Reading the interface between a minibinder and YfiT

A tryptophan, with its broad indole ring, was the most distinctive residue of this site on the bacterial metal-dependent hydrolase YfiT. A leucine sat next to it, and several arginines brought positive charge to the surrounding surface. The binder was a helical protein of 85 residues. Every structure and change in binding described here was computed, not measured.

Target sequence: MPSIPAAHREAFEAYLAGPSRIREAVTGLDQTRLSQRPAGSEWSVRDVIIHLSDAELVRAERLRRIVAEESPELRPFDQDLWKRRLAYLWRDPELALTLLELLCHANAELLRQLDAAGWERSGLHPEFGPMTVGRLVRLGADHFADHAAHIRALRNALAETPRA

Starting binder: MNTLDIVDELAKEFSPEDIEALRELVDYLAEKFGISRGAPASELGELSRTQAFNDVYLEFKAKYGEKYPNLDPVAVALVQKARAQ

Predicted starting complex, target first:
């Protein structure tokens, strides 16, 4: 089987480790604080968890289009609209974490089968322009790191807040 | 167990302001969906699984969320207990 190209290996490893880092970031948070928004935040930890799962559904679809189709158009999504309309407050965060892990592992299986040319295939994002497989993976790794830090920041802010 | 029994139980864990928010929420849901305030908690549990419930909750939050900054966690606690019935 082809190996991950050297130029993409660090991003691939960071991407694959992302879901476990999210689980580490949320470990030990009680149910009340899970849904609480600290002052100045529009997002709870629950919202971030559900968002990560939905964003990964979008990444999984983009990966498959880029690999299978010629220069597919990559439709963006409005994360604040999705939070409201997809009922994030009432969704099960454990189901979302499980789905996130499965999507990341399924994407990794596909990525391991690509040769170097496959990693250079691209789609077109209306704001960001050409989106190669390699760039999609780097953005995925960065997305996990940013939200793990986001979760930790939300938890720190909540630590000084009385229970509801 | 009815919805108001759950609100009384949550009063042991949440502030009086949070319980005020829950009572206003229960009243709002009762009017919007035409259900009794004393309806079985399982009825609220099933209602909470619908898109209509989410829409009405967001409407309530738009009107009263600034008054009740802790609304989301206490509402989730109510819904979780109702769904467990």
């Amino acid at each position: 089987m082809p190996s991950i190209p050297a130029a993409h290996r660090e991003a691939f490893e960071a991407y694959l480790a992302g879901p476990s880092r999210i689980r580490e970031a949320v470990t030990g948070l009680d149910q009340t604080r899970l849904s609480q928004r600290p002052a100045g935040s529009e997002w709870s930890v629950r919202d971030v968890i559900i968002h990560l799962s939905d964003a990964e559904l979008v990444r999984a679809e983009r990966l498959r289009r880029i690999v299978a189709e010629e220069s597919p158009e990559l439709r963006p999504f409005d994360q604040d609209l999705w939070k409201r309309r997809l009922a994030y407050l009432w969704r099960d965060p454990e189901l979302a974490l499980t789905l996130l892990e499965l999507l990341c592992h399924a994407n990794a299986e596909l990525l391991r089968q690509l040769d170097a040319a496959g990693w250079e295939r691209s789609g077109l994002h209306p704001e960001f322009g050409p989106m190669t497989v390699g760039r999609l993976v780097r953005l995925g790794a960065d997305h996990f790191a940013d939200h793990a830090a986001h979760i930790r920041a939300l938890r720190n802010a909540l630590a000084e807040t009385p229970r509801a | 167990m009815n919805t108001l029994d759950i609100v009384d139980e949550l009063a042991k864990e949440f502030s009086p302001e949070d319980i005020e928010a829950l009572r206003e929420l229960v009243d709002y849901l009762a009017e919007k969906f035409g259900i009794s305030r004393g309806a079985p908690a399982s009825e609220l549990g099933e209602l909470s699984r619908t898109q209509a419930f989410n829409d009405v909750y967001l409407e309530f939050k738009a009107k009263y969320g600034e008054k009740y900054p802790n609304l989301d966690p206490v509402a989730v606690a109510l819904v979780q207990k109702a769904r467990a019935q």

In the starting model, binder helices 4 and 5 gathered Phe53, Asn54, Tyr57, Val76 and Val79 around that tryptophan, target Trp90. Binder Asp55 and Asp72 formed salt bridges with target Arg85 and Arg37, respectively. Each variant was built on, and compared with, the best design so far, called the current lead. All mutations were in the binder.

Asn2→Thr left the prediction essentially unchanged and was not kept. Neither side chain at this loop position made lasting contact with the target.

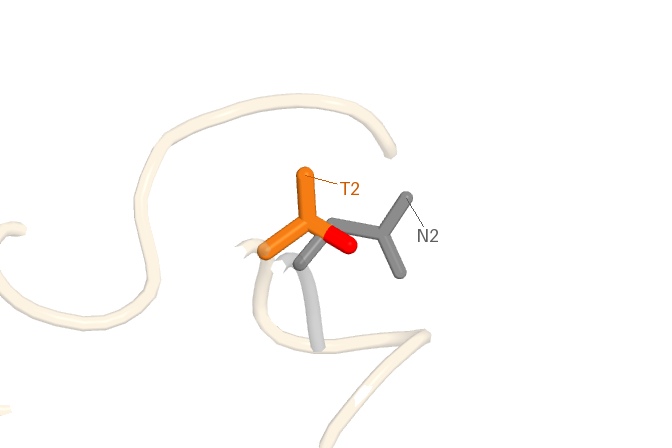
Binder Asn2→Thr is shown with the old side chain gray and the new one orange; target residues, blue in these close-ups, are too distant to appear here. Each close-up shows one of several predicted models, with close polar atoms joined by dashes; only those that persist from model to model count as bonds in the text.

Phe14→Lys came out behind in the prediction and was dropped. The loop phenylalanine had only grazed target Thr32, and lysine found no stable partner. Binder Asn54 also lost its packing against target Ala87 and Trp90, so the ring may have helped position the binding helices indirectly.

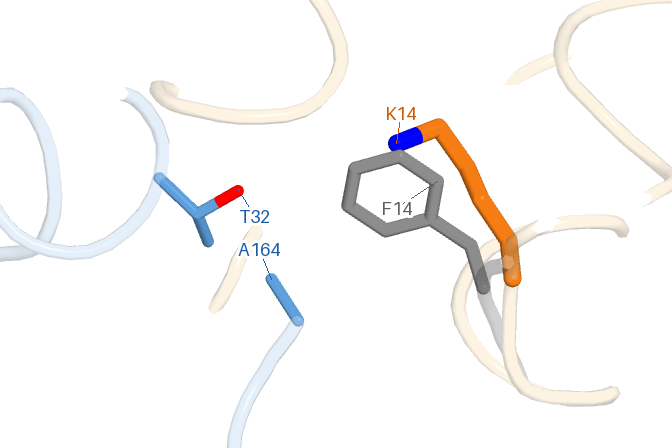
Binder Phe14→Lys is shown with target Thr32 and Ala164.

Asn70→Tyr was computed to be favorable and became the current lead. From its loop, asparagine had scarcely reached target Gln36. Tyrosine lay against target Gln36 and Arg163 and hydrogen-bonded to the backbone of Pro162, while the backbone of binder Pro69 gained a hydrogen bond to target Gln36. A larger ring with a polar tip seemed to suit this edge of the site.

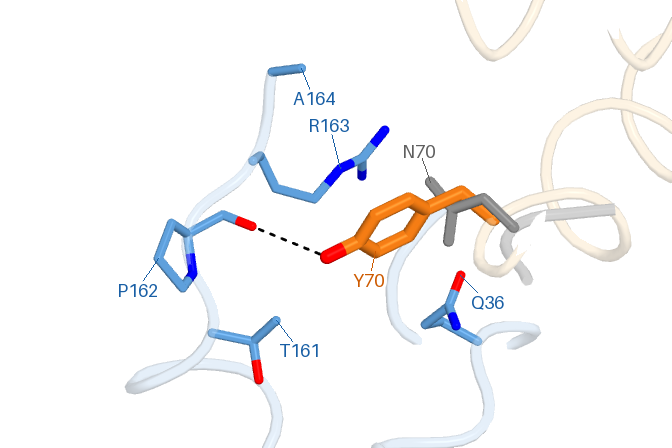
Binder Asn70→Tyr is shown with target Gln36 and the stretch from Thr161 to Ala164.

Val7→Ile made no appreciable difference to the prediction, so the lead stood. Both residues, in helix 1, stayed out of the interface.

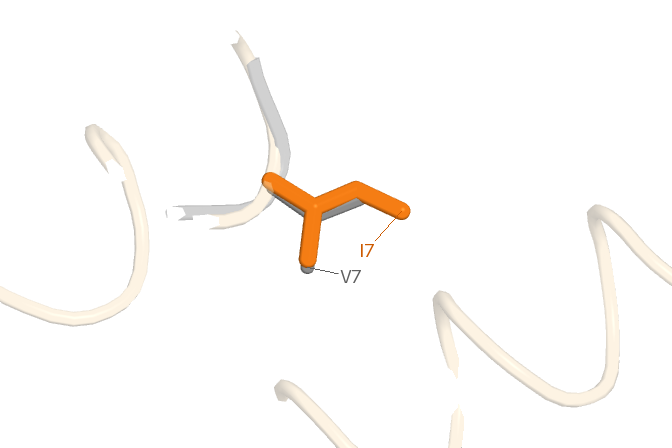
Binder Val7→Ile is shown with no target residue near enough to draw.

Combining Val7→Ile with Arg49→Tyr and Gln85→Asn was computed to be neutral and was not carried forward. These positions, in helix 1, helix 3 and the terminal loop, had no persistent contact with the target before or after.

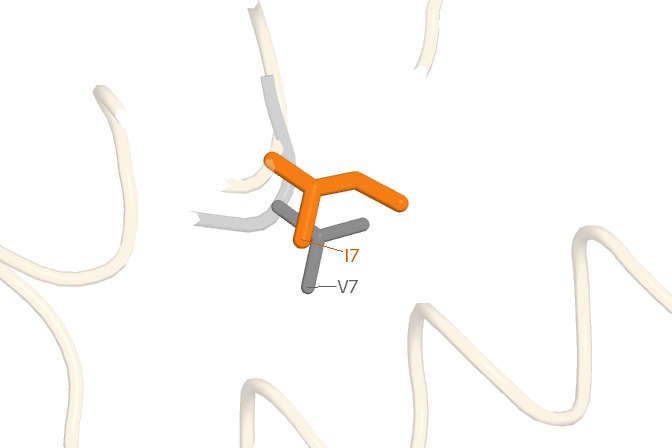
Binder Val7→Ile is shown from the combined variant, with no target residue in range.

Ala21→Gly, Arg49→Tyr and Lys61→Ala together came out ahead in the prediction, and all three entered the current lead. Positions 21, in helix 2, and 49 did not engage the target in either form. Lys61, in helix 4, had held a positive charge near target Arg37, and alanine removed it without adding a contact. Relief of repulsion was a plausible explanation, although no variant tested that mutation alone.

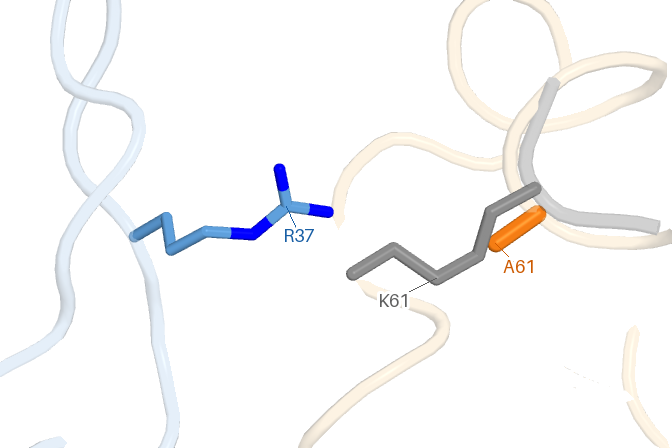
Binder Lys61→Ala is shown with target Arg37.

For Asp18→Arg, Tyr57→Ile and Arg83→Lys, the predicted effect was strongly negative, and the set was discarded. In the lead, Asp18 in helix 2 brushed target Ala164, Tyr57 in helix 4 covered target Leu89 and Trp90, and Arg83 in helix 5 hydrogen-bonded to the Trp90 backbone. The variant could not be placed reliably on the target, so its contacts were unknown. Losing the aromatic ring may have mattered, but the blame could not be divided.

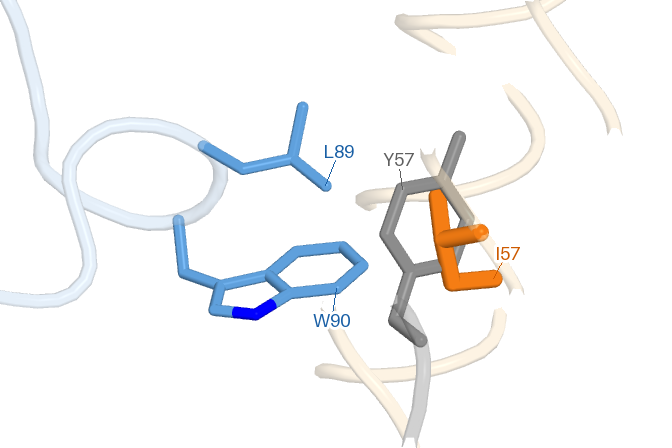
Binder Tyr57→Ile is shown with target Leu89 and Trp90.

Asp72→Ser was expected to hurt badly and was rejected. The aspartate, in helix 5, had paired with target Arg37 and rested against Leu89. Serine kept the leucine contact and hydrogen-bonded to the backbones of target Ser35 and Arg37, but these bonds apparently could not replace the salt bridge.

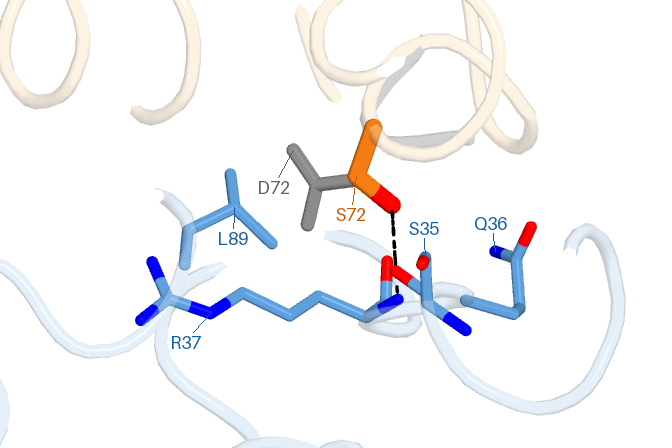
Binder Asp72→Ser is shown with target Ser35, Gln36, Arg37 and Leu89.

Asp72→Ala fell far behind the lead in the prediction. Its methyl group still touched target Leu89 but offered nothing to the charge on Arg37.

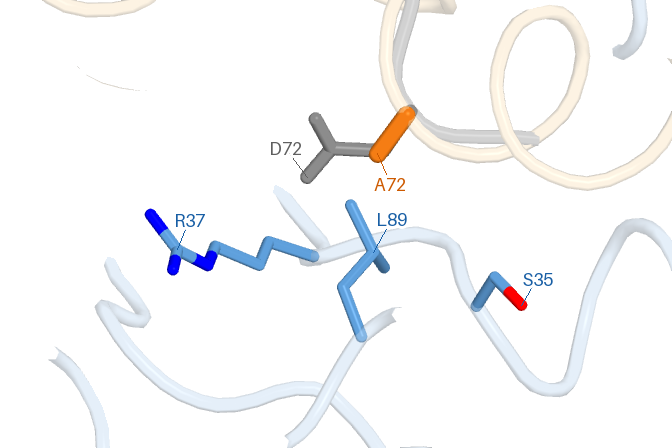
Binder Asp72→Ala is shown with target Ser35, Arg37 and Leu89.

Asp72→Asn was computed to be highly unfavorable, so aspartate stayed. This comparison was especially instructive because asparagine has nearly the same shape but no charge. All three replacements kept contact with target Leu89 and lost the salt bridge, which pointed to the negative charge as the feature that mattered.

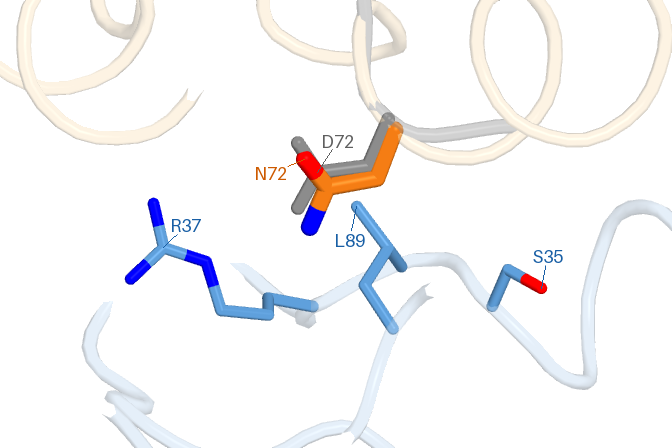
Binder Asp72→Asn is shown with target Ser35, Arg37 and Leu89.

Asp18→Gln, Gln51→Pro and Asn54→Phe together had a large negative predicted effect and were set aside. Gln18 settled against target Ala164, but Pro51 gave up a hydrogen bond to the backbone of target Arg85, and proline can also distort a helix. Asn54, like position 51 in helix 4, had hydrogen-bonded to target Trp90 and the Arg84 backbone. Phenylalanine traded those bonds for packing against target Arg84, Ala87, Leu89 and Trp90, and binder Arg83 lost its bond to the Trp90 backbone. The added packing seemed a poor exchange for the polar contacts.

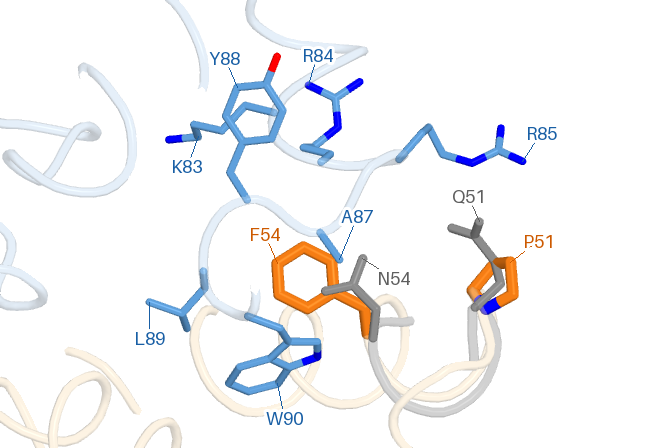
Binder Asn54→Phe and Gln51→Pro are shown with target residues including Arg84, Arg85, Ala87, Leu89 and Trp90.

The variant carrying Phe14→Tyr, Asn54→Ile and Leu58→Ile came out far behind in the prediction and was not adopted. Tyr14 gained a hydrogen bond to target Thr32, but Ile54 retained only the contact with target Ala87. In helix 4, Ile58 hardly reached target Arg84, against which leucine had rested. Binder Tyr70 also lost its bond to target Pro162. The missing Asn54 hydrogen bonds were a likely contributor, though the mutations were not separated.

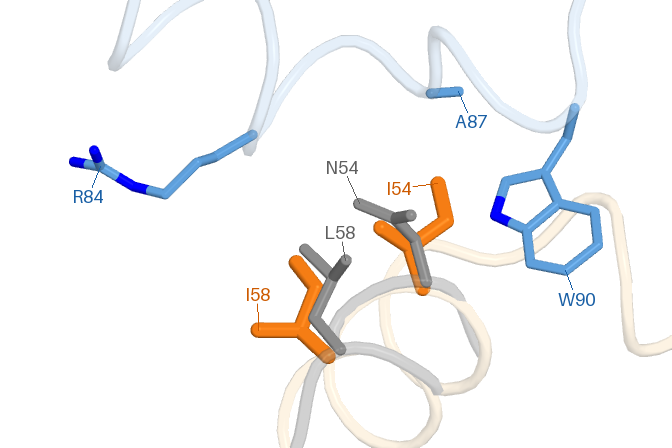
Binder Asn54→Ile and Leu58→Ile are shown with target Arg84, Ala87 and Trp90.

Tyr70→Trp came out about level in the prediction, and tyrosine was retained. In the current lead, tyrosine lay against target Gln36 and Thr161 and bonded to the Pro162 backbone. Tryptophan lacked that bond but contacted target Thr32, Gln36 and Arg163, suggesting that aromatic packing counted for more here than one particular hydrogen bond.

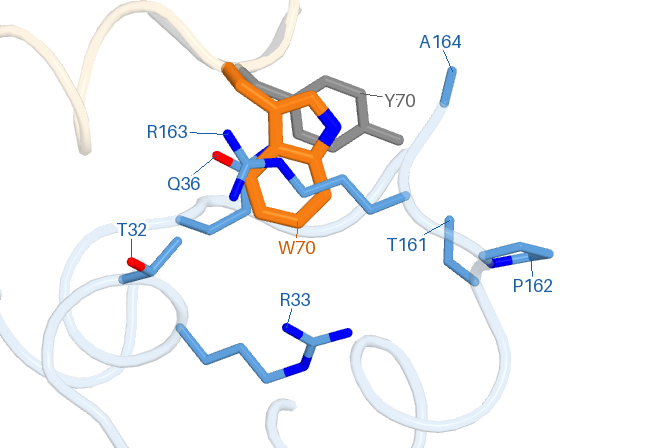
Binder Tyr70→Trp is shown with target residues including Thr32, Gln36, Thr161, Pro162 and Arg163.

Leu58→His was expected neither to help nor to hurt, leaving the lead as it was. Histidine leaned on target Arg84 as leucine had. Binder Tyr70 lost its bond to the backbone of target Pro162 at no evident cost, another hint that this bond was dispensable.

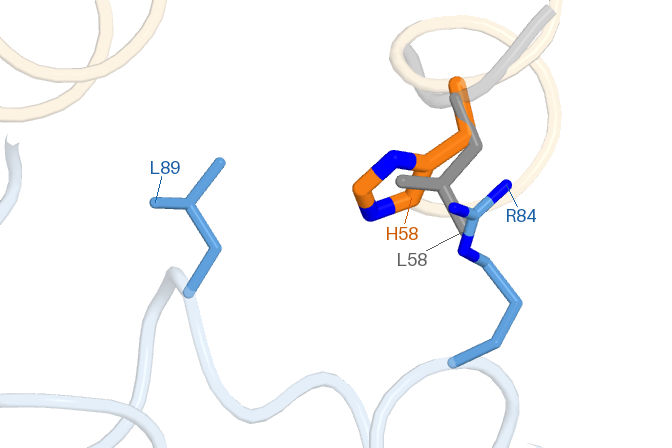
Binder Leu58→His is shown with target Arg84 and Leu89.

Gln80→Leu was computed to be very unfavorable and was not kept. The glutamine, in helix 5, had made only glancing contact with target Gln31 and Arg46, yet the variant gave no trustworthy model of the complex. A hydrophobic side chain may have suited those polar neighbors poorly, but the contacts did not explain so large an effect.

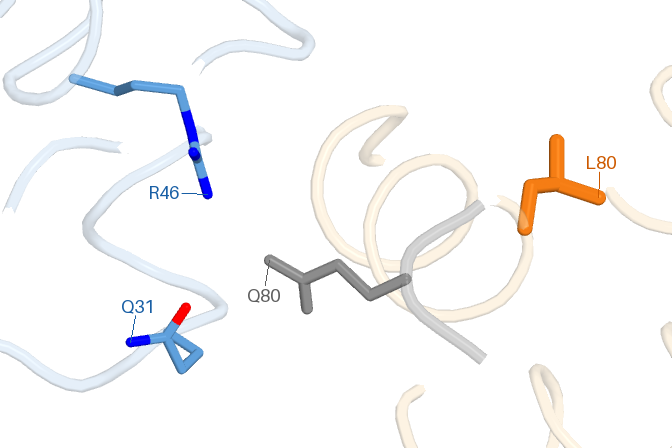
Binder Gln80→Leu is laid onto the earlier design's pose, with target Gln31 and Arg46.

Asn54→Phe on its own was expected to hurt severely, and asparagine remained. The ring again spread across target Arg84, Ala87, Leu89 and Trp90 without the amide's hydrogen bonds. Bonds from binder Pro69 to target Gln36 and from binder Arg83 to target Trp90 also disappeared. This mutation was therefore enough for a large predicted loss, probably because the position called for a compact polar group.

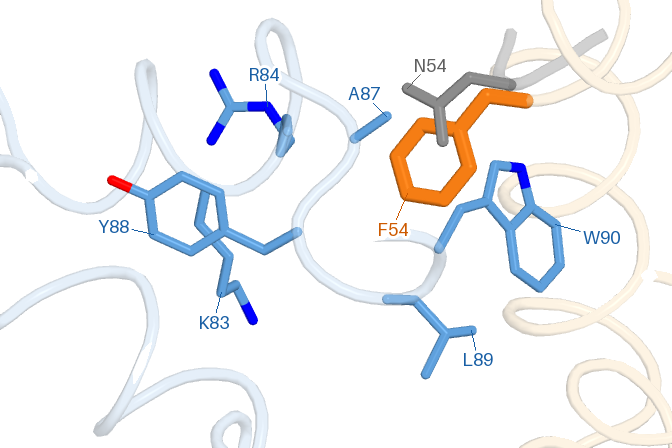
Binder Asn54→Phe is shown with target residues including Arg84, Ala87, Leu89 and Trp90.

The best design overall carried Ala21→Gly, Arg49→Tyr, Lys61→Ala and Asn70→Tyr. It came out far ahead of the starting binder in the prediction, and its interface was modelled with confidence.

Final binder: MNTLDIVDELAKEFSPEDIEGLRELVDYLAEKFGISRGAPASELGELSYTQAFNDVYLEFAAKYGEKYPYLDPVAVALVQKARAQ

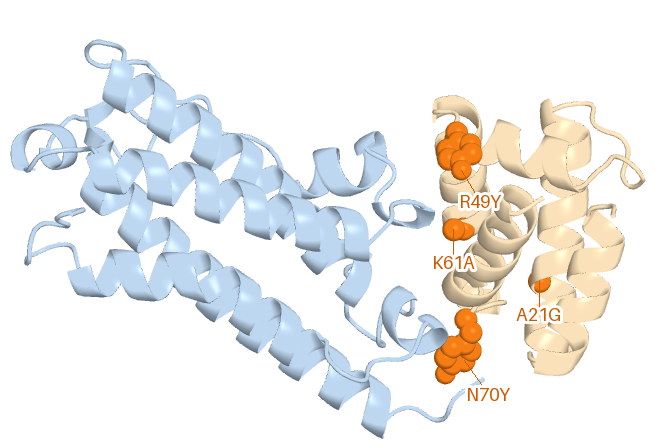
The whole final complex is shown with the target pale blue, the binder pale orange and the side chains that differ from the start as orange spheres.

The predictions favored a binder that surrounded target Leu89 and Trp90 with aromatic and aliphatic side chains, here Phe53, Tyr57, Ala75, Val76 and Val79, although none of these was mutated alone. The clearest preferences were for a negative charge at binder position 72, facing target Arg37, and a small hydrogen-bonding amide at 54, linking target Arg84 and Trp90. A large aromatic residue at binder position 70 extended the interface over target Gln36, while position 58 accepted leucine or histidine. On the binder, the predictions argued against neutralizing Asp72, making Asn54 or Gln80 hydrophobic, replacing Phe14 with lysine and, more tentatively, leaving a positive charge at position 61 beside target Arg37.